Mutations in a minibinder against a cupin type-1 domain-containing protein

The target was a cupin type-1 domain-containing protein from Pseudomonadota.

Target sequence: MAAALWFTTARLTIHLSQNDNADGLTLIEHHMAQGFAVPLHVHQDEDESFYILQGEVRMQIADEVRRLTPGDAITVPGGTPHSFRVVSPEARFLSMTTGGFEAMIRSLARPAETEGLPPQAEPTDAEVAALVAACAAHGIAFQGPAVA

Starting binder sequence: MELSPEEQITAAELALFFLENYFERQYRRIREASGDGEGSEEELEELYKRYMDTYNFLQERLEKLKEELQ

A model of the two together, with the target as the first chain:
């Protein structure tokens, strides 16, 4: 069983590491509480696919906003701005990437200390700066606020 | 929360689907950017080799997961 990580206020499990396959595919299970949001951002060097397992996620892709529910899948091409927000009490989804995203996660994540989600606290300015820097180092740039 | 046995099978199936589409997109990108030159052929050959290696890996994983579910 892959060890769970805490990353920001999410719980992540890397089920397939890019270092363990020839194409460098990464498959991550994400678990998040209501209101979890990722600001508008772009992955320069990878596509990102999402498959919803549980809950409901509002996702902005370029100028469109979609509501995703279990069984829904979507691929965001590299270079396309996107953001999302968990609108259900919690959400779980799978993501697939091929570029810098896994390394970015591993640079900031820490081993989960319990079976659940990390403490749901607002990030400090230092934590935000660290996230922005880690993302930038791995080809991911923030462009604006998360979808409402 | 961890993936259920059914969700693990779904994840492996999704990974195979993603891989096939990723291969097709990379193939087209290489063809369109490089044309039909000799360098393009080497790039396509490497792409195909990586695709087959990853495909076989994921298929073995999927088969094993289905066996464990029974």
């Amino acid at each position: 069983m892959a060890a769970a990580l805490w990353f920001t206020t999410a719980r992540l499990t890397i089920h397939l590491s890019q270092n363990d396959n020839a194409d460098g595919l990464t498959l991550i299970e994400h678990h998040m509480a209501q209101g979890f949001a990722v600001p508008l951002h772009v992955h320069q060097d990878e596509d990102e696919s999402f498959y919803i397992l549980q809950g409901e996620v509002r996702m902005q892709i370029a100028d469109e906003v979609r509501r995703l529910t279990p069984g829904d899948a979507i691929t965001v091409p590299g270079g396309t701005p996107h953001s999302f927000r968990v609108v259900s009490p919690e959400a779980r989804f799978l993501s697939m990437t091929t570029g810098g995203f896994e390394a970015m996660i591993r640079s900031l994540a820490r081993p989960a200390e319990t079976e659940g989600l990390p403490p749901q606290a607002e990030p400090t300015d230092a934590e935000v700066a660290a996230l922005v820097a880690a993302c930038a180092a791995h080809g991911i740039a923030f462009q604006g606020p998360a979808v409402a | 929360m961890e993936l259920s046995p059914e969700e693990q099978i779904t994840a492996a199936e999704l990974a195979l689907f993603f891989l096939e589409n990723y291969f097709e997109r990379q193939y087209r990108r290489i063809r369109e950017a490089s044309g039909d030159g000799e360098g393009s052929e080497e790039e396509l050959e490497e792409l195909y080799k990586r695709y087959m290696d990853t495909y076989n890996f994921l298929q073995e994983r999927l088969e094993k997961l289905k066996e464990e579910l029974q």

The structures and binding effects described here were all computed, and would need confirming by experiment.

(1) After Ala11→Phe, the binder was predicted to bind far more loosely than the starting design, which remained the template, the best design so far. Ala11, in helix 1, had rested against target Leu27. The mutant could not be placed reliably on the target, suggesting that a space suited to a methyl group could not take a phenyl ring.

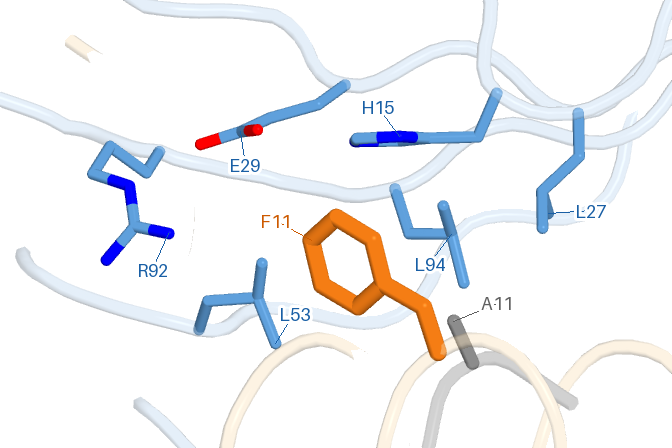
Ala11→Phe near target Leu27, Glu29 and Leu94, with the old side chain gray, the new one orange and target residues blue. In every panel, a dashed line is a polar contact in that particular model; a bond that most other predictions lack is treated as absent in the text.

(2) Asp53→Arg with Phe57→His, both in helix 2, was computed to be affinity-reducing. Asp53 had only grazed target Ala22, whereas Phe57 had packed against target Leu16. No dependable binding mode emerged. The more polar histidine may have been a poorer partner for leucine, but its effect could not be separated from the charge reversal at position 53.

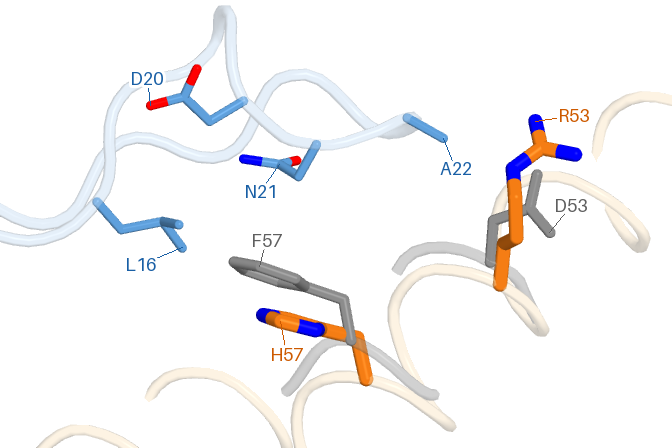
Asp53→Arg and Phe57→His with target Leu16, Asp20, Asn21 and Ala22.

(3) The Glu7→Asp mutant was predicted to bind less tightly than the template. Glu7, in helix 1, had lain against target Leu53 and formed a salt bridge with target Arg92. The mutant's placement was uncertain. Aspartate kept the charge but was one methylene shorter, so reach appeared to matter here.

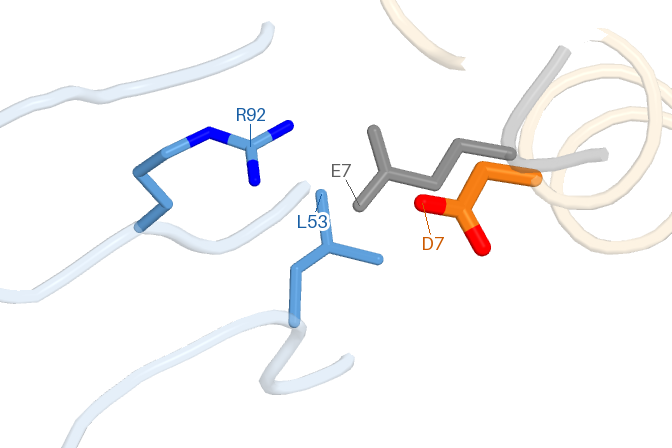
Glu7→Asp with target Leu53 and Arg92.

(4) It seemed from the modelling that Asp53→Gly left affinity lower, with no well-defined complex. The slight contact between Asp53 and target Ala22 hardly explained this. Glycine's flexibility may instead have destabilized helix 2.

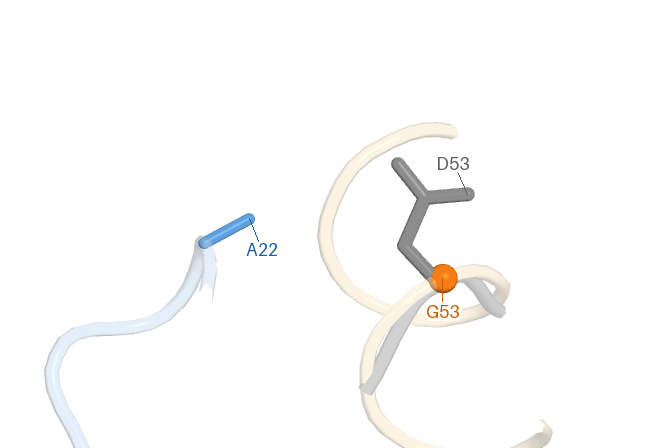
Asp53→Gly beside target Ala22.

(5) After Glu7→Asp and Arg25→Met, the binder was expected to bind far more loosely, and its position on the target was unresolved. The original residues had formed salt bridges near opposite ends of helix 1, Glu7 with target Arg92 and Arg25 with target Asp47. The loss exceeded that from Glu7→Asp alone, plausibly because neutral methionine could not maintain the second ion pair.

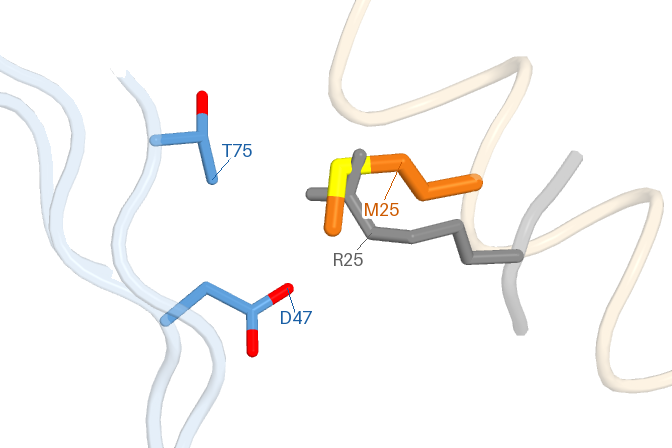
Arg25→Met with target Asp47 and Thr75.

(6) Asn21→Tyr was computed to be affinity-enhancing. The binder's Asn21, in helix 1, had made no persistent contact. Tyrosine hydrogen-bonded to target Asp47 and packed against both that residue and target Thr75, its long ring and terminal hydroxyl apparently spanning a gap that asparagine could not. Binder Arg25 also gained packing against target Asp47, while binder Met1 left target His31. This mutant became the template.

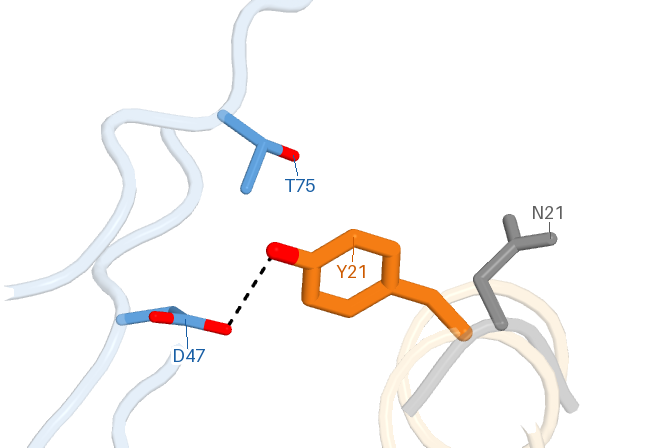
Asn21→Tyr with target Asp47 and Thr75.

(7) The mutant carrying Glu2→Ser and Tyr22→Leu was predicted to bind more tightly than the template. Position 2, in the N-terminal loop, only skimmed the target before and after. In helix 1, Tyr22 had packed against target Asp23 and Thr98, whereas leucine merely brushed target Leu25 and Thr98. Binder Arg50 gained packing against target Asp23, and binder Phe57 against target Asn21, although binder Phe18 lost target Thr98. A smaller residue 22 may have let helix 2 settle closer, but neither mutation was tested alone. Both were carried into the template.

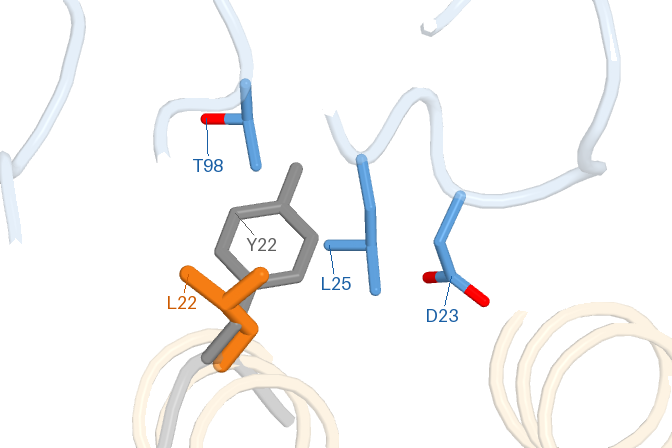
Tyr22→Leu with target Asp23, Leu25 and Thr98.

(8) Leu22→Val with Arg50→Leu appeared to leave the predicted affinity far lower. Leu22 had made only glancing contacts, but Arg50, in helix 2, had lain along target Ala22 and Asp23 and formed a salt bridge with the latter. No reliable complex was obtained. Loss of that charge pair was a likely cause, though valine's weaker preference for helices could have contributed.

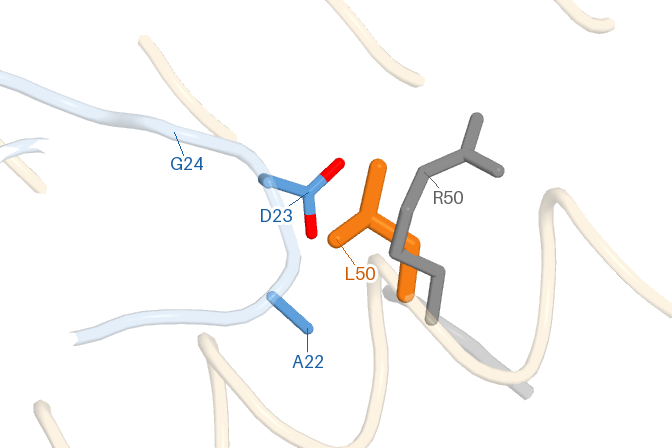
Arg50→Leu, laid onto the template's pose, with target Ala22, Asp23 and Gly24.

(9) After Tyr21→Arg, the binder was predicted to bind more loosely. Tyrosine's hydrogen bond to target Asp47 and its packing against target Asp47 and Thr75 disappeared, and arginine found no lasting partner despite the nearby carboxylate. Binder Phe57 also lost target Asn21, while binder Met1 met target Arg92. A rigid ring seemed to serve this site better than a flexible cation.

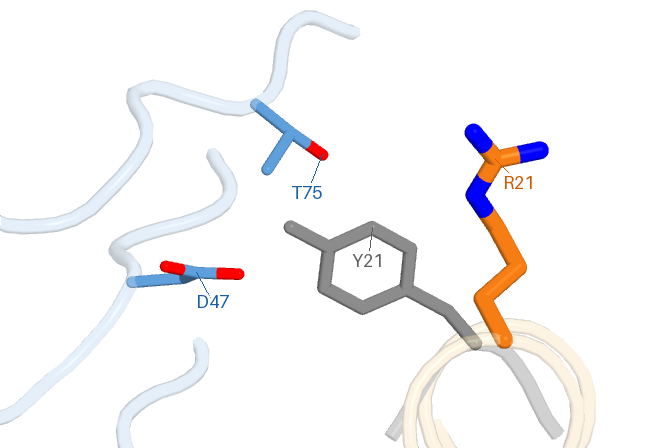
Tyr21→Arg with target Asp47 and Thr75.

(10) Phe18→Gln with Leu22→Ser was computed to reduce affinity. Phe18, in helix 1, had covered target Leu25, Ser49, Met96 and Thr97. Glutamine kept only the Met96 packing, adding hydrogen bonds to target Ser49 and the backbone of target Asp47. Ser22 made only marginal contact, and binder Tyr21 lost its hydrogen bond. The new polar bonds apparently did not repay the combined losses.

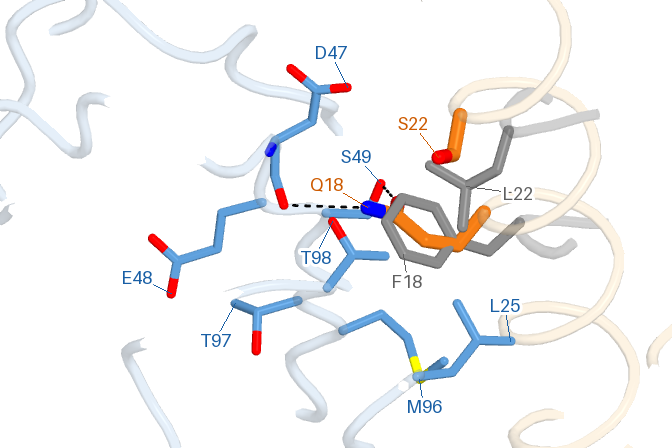
Phe18→Gln and Leu22→Ser with target Leu25, Asp47, Ser49, Met96 and Thr98.

(11) The Phe18→Asn mutant was modelled as binding less tightly than the template. Asparagine hydrogen-bonded to target Ser49 and touched target Met96, but gave up the ring's contacts with target Leu25 and Thr97. Binder Phe57 also parted from target Asn21. This single mutation supported the inference that broad nonpolar coverage was worth more here than a hydrogen bond from an amide, which must first shed its water.

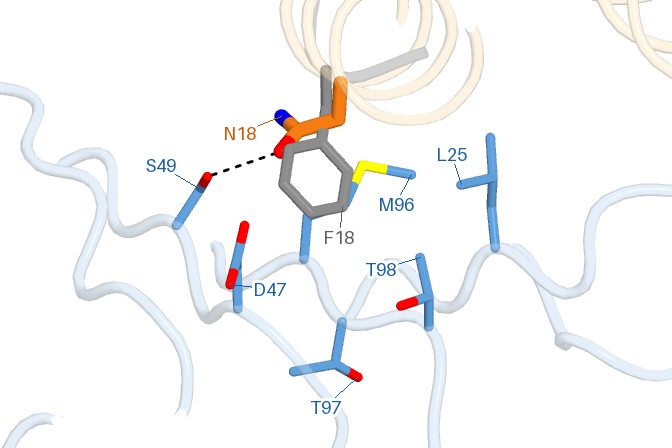
Phe18→Asn with target Leu25, Ser49, Met96 and Thr97.

(12) It seemed from the calculations that Glu7→Asn with Ala11→Met left affinity far lower, and no clear binding mode remained. Asparagine could not reproduce the salt bridge to target Arg92, and methionine added bulk where alanine had met target Leu27. Each echoed an earlier loss at the same position, but their shares were unknown.

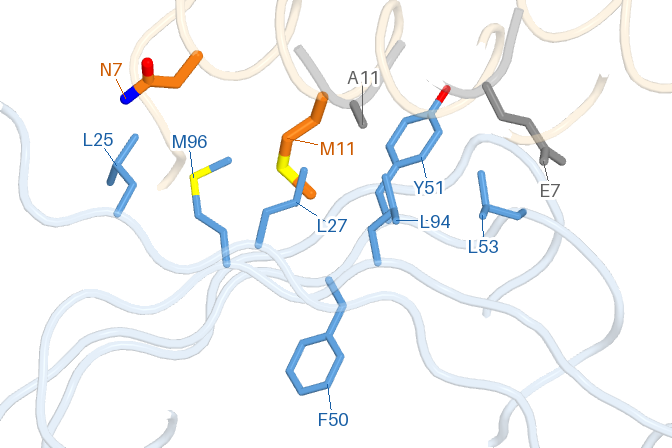
Glu7→Asn and Ala11→Met with target Leu27, Tyr51, Leu53 and Leu94.

(13) After Arg50→Ile and Thr54→His, the binder was expected to bind far more loosely. Thr54, in helix 2, had nestled against Asn21 and Asp23 in a target loop, hydrogen-bonding to the backbone of that loop's Ala22 and Asp23 and to the Asp23 side chain. The mutant had no trustworthy placement. Histidine probably fitted this compact network poorly, while isoleucine could not replace the salt bridge from Arg50.

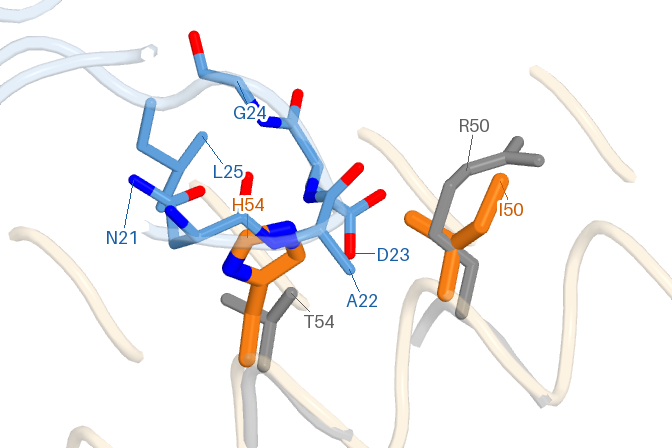
Arg50→Ile and Thr54→His, laid onto the template's pose, with target Asn21, Ala22 and Asp23.

(14) Leu14→Met with Thr54→Tyr was computed to be strongly affinity-reducing, and the complex was poorly defined. Leu14, in helix 1, had contacted target Tyr51 and Met96. A large ring again replaced Thr54, possibly crowding the target loop and breaking its hydrogen bonds to the binder, although a cost from methionine could not be excluded.

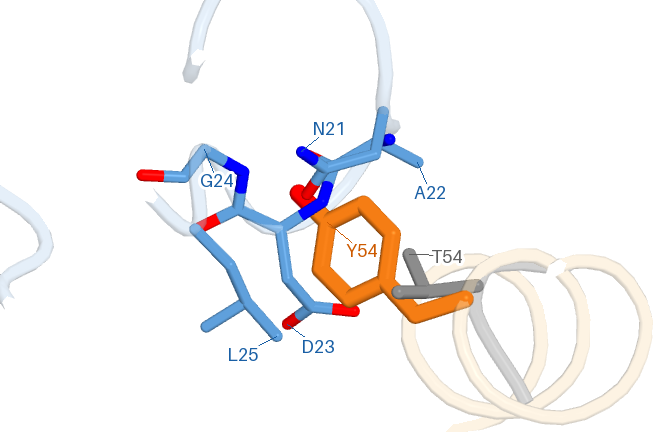
Thr54→Tyr, laid onto the template's pose, with target Asn21, Ala22 and Asp23.

(15) The Ser2→Thr mutant was predicted to bind far less tightly than the template. Serine had lightly touched target Glu29 and Arg92. Threonine instead packed against the target's Met1, while the binder's own Met1 gained contact with target Arg92. These small rearrangements did not account for so large a loss.

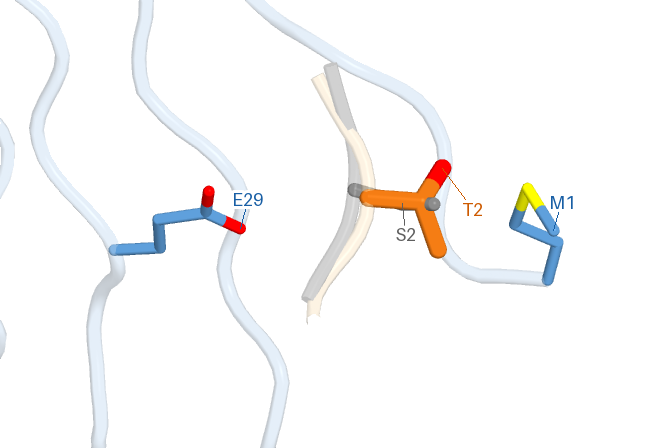
Ser2→Thr with target Met1 and Glu29.

(16) Arg50→Lys appeared to leave the computed affinity far lower. Lysine retained the positive charge, yet only grazed target Ala22 and Asp23 and made no salt bridge. Farther along helix 2, Phe57 lost target Asn21, and Arg61 lost its hydrogen bond to the backbone of target His15. Arginine's longer reach and broad guanidinium group may thus have helped to seat the whole helix.

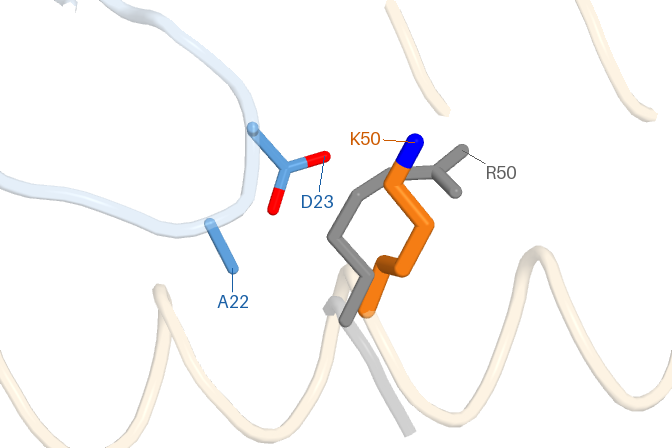
Arg50→Lys with target Ala22 and Asp23.

(17) After Arg25→Ser, the binder was predicted to bind far more loosely and could not be positioned with confidence. Serine had neither the length nor the charge to keep the salt bridge with target Asp47. As in mutant 5, the outcome pointed to this ion pair as an anchor for helix 1.

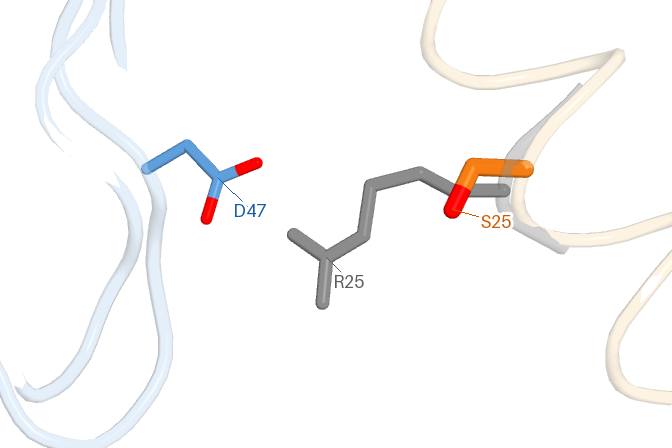
Arg25→Ser, laid onto the template's pose, with target Asp47.

(18) Leu14→Ile with Leu58→Tyr was computed to reduce affinity sharply, leaving the bound arrangement uncertain. Leu14 had rested on target Tyr51 and Met96, while Leu58, in helix 2, had scarcely reached target Leu16 and Leu25. Isoleucine's branching near the backbone may have spoiled the fit, or tyrosine may have been too bulky at position 58.

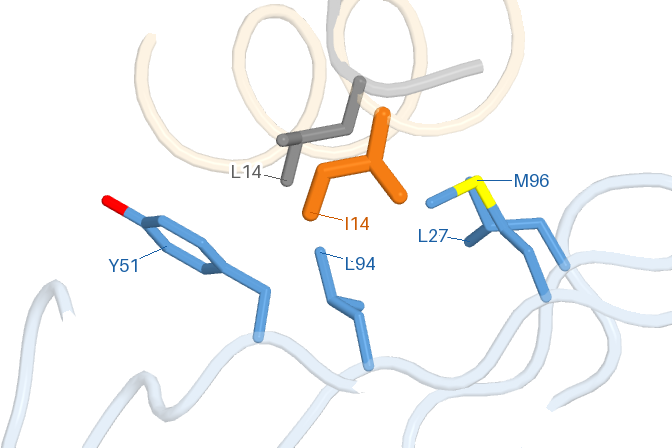
Leu14→Ile, laid onto the template's pose, with target Leu27, Tyr51, Leu94 and Met96.

(19) The Leu14→Phe mutant was predicted to bind more tightly than the template. Phenylalanine kept the contacts with target Tyr51 and Met96 and extended to target Leu27, Ser49, Phe50, Leu94 and Ser95. Binder Leu3 and Ala11 relinquished target Leu94 and Leu27, respectively. The flat ring apparently covered a largely hydrophobic strand surface that leucine had only partly occupied. The mutation was retained.

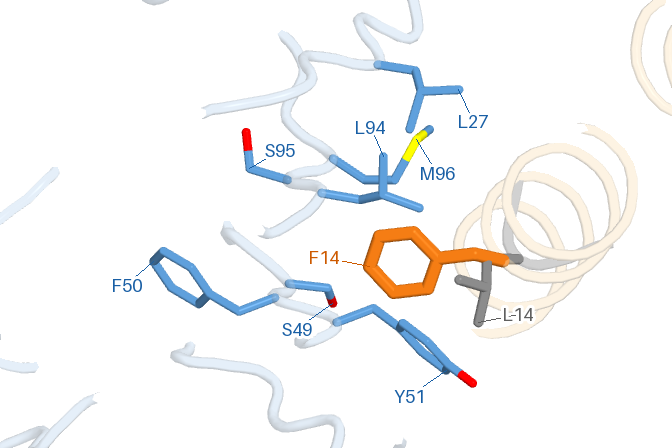
Leu14→Phe with target Leu27, Ser49, Phe50, Tyr51, Leu94, Ser95 and Met96.

The best design overall was mutant 19, which combined Glu2→Ser, Leu14→Phe, Asn21→Tyr and Tyr22→Leu. Its interface was modelled with confidence, and it was predicted to bind far better than the starting design.

Final binder sequence: MSLSPEEQITAAEFALFFLEYLFERQYRRIREASGDGEGSEEELEELYKRYMDTYNFLQERLEKLKEELQ

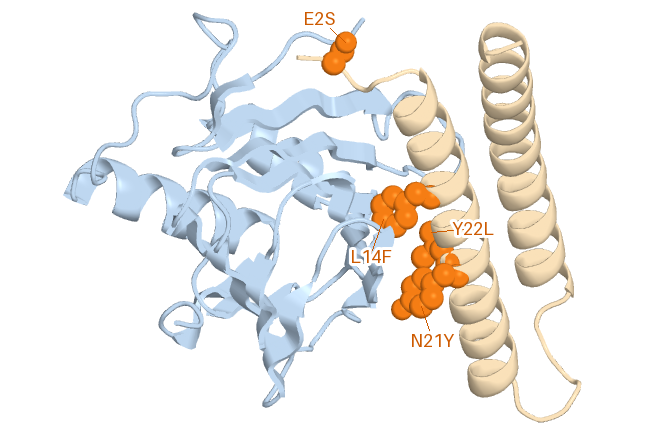
The final complex, with the target pale blue, the binder pale orange and the side chains that differ from the start as orange spheres.

The predictions favored a binder with an aromatic centre flanked by polar anchors. On helix 1, this meant phenylalanines at positions 14 and 18 over the target strands around Met96, a small residue at 11, and tyrosine at 21 reaching target Asp47 and Thr75. Glu7 and Arg25 secured the ends by pairing with target Arg92 and Asp47. On helix 2, Arg50 and Thr54 held the target loop around Asp23, supported by Phe57 on target Leu16 and Arg61 at the backbone of target His15. Binder Ser2 and Leu22 were favored as a pair.

The predictions disfavored shortening or neutralizing the binder's salt-bridging residues, even by exchanges as conservative as glutamate to aspartate or arginine to lysine. They also went against bulk at position 11, polar amides at 18, arginine at 21, glycine at 53 and threonine at 2. Large rings at 54 appeared unfavorable too, although that evidence came only from double mutants.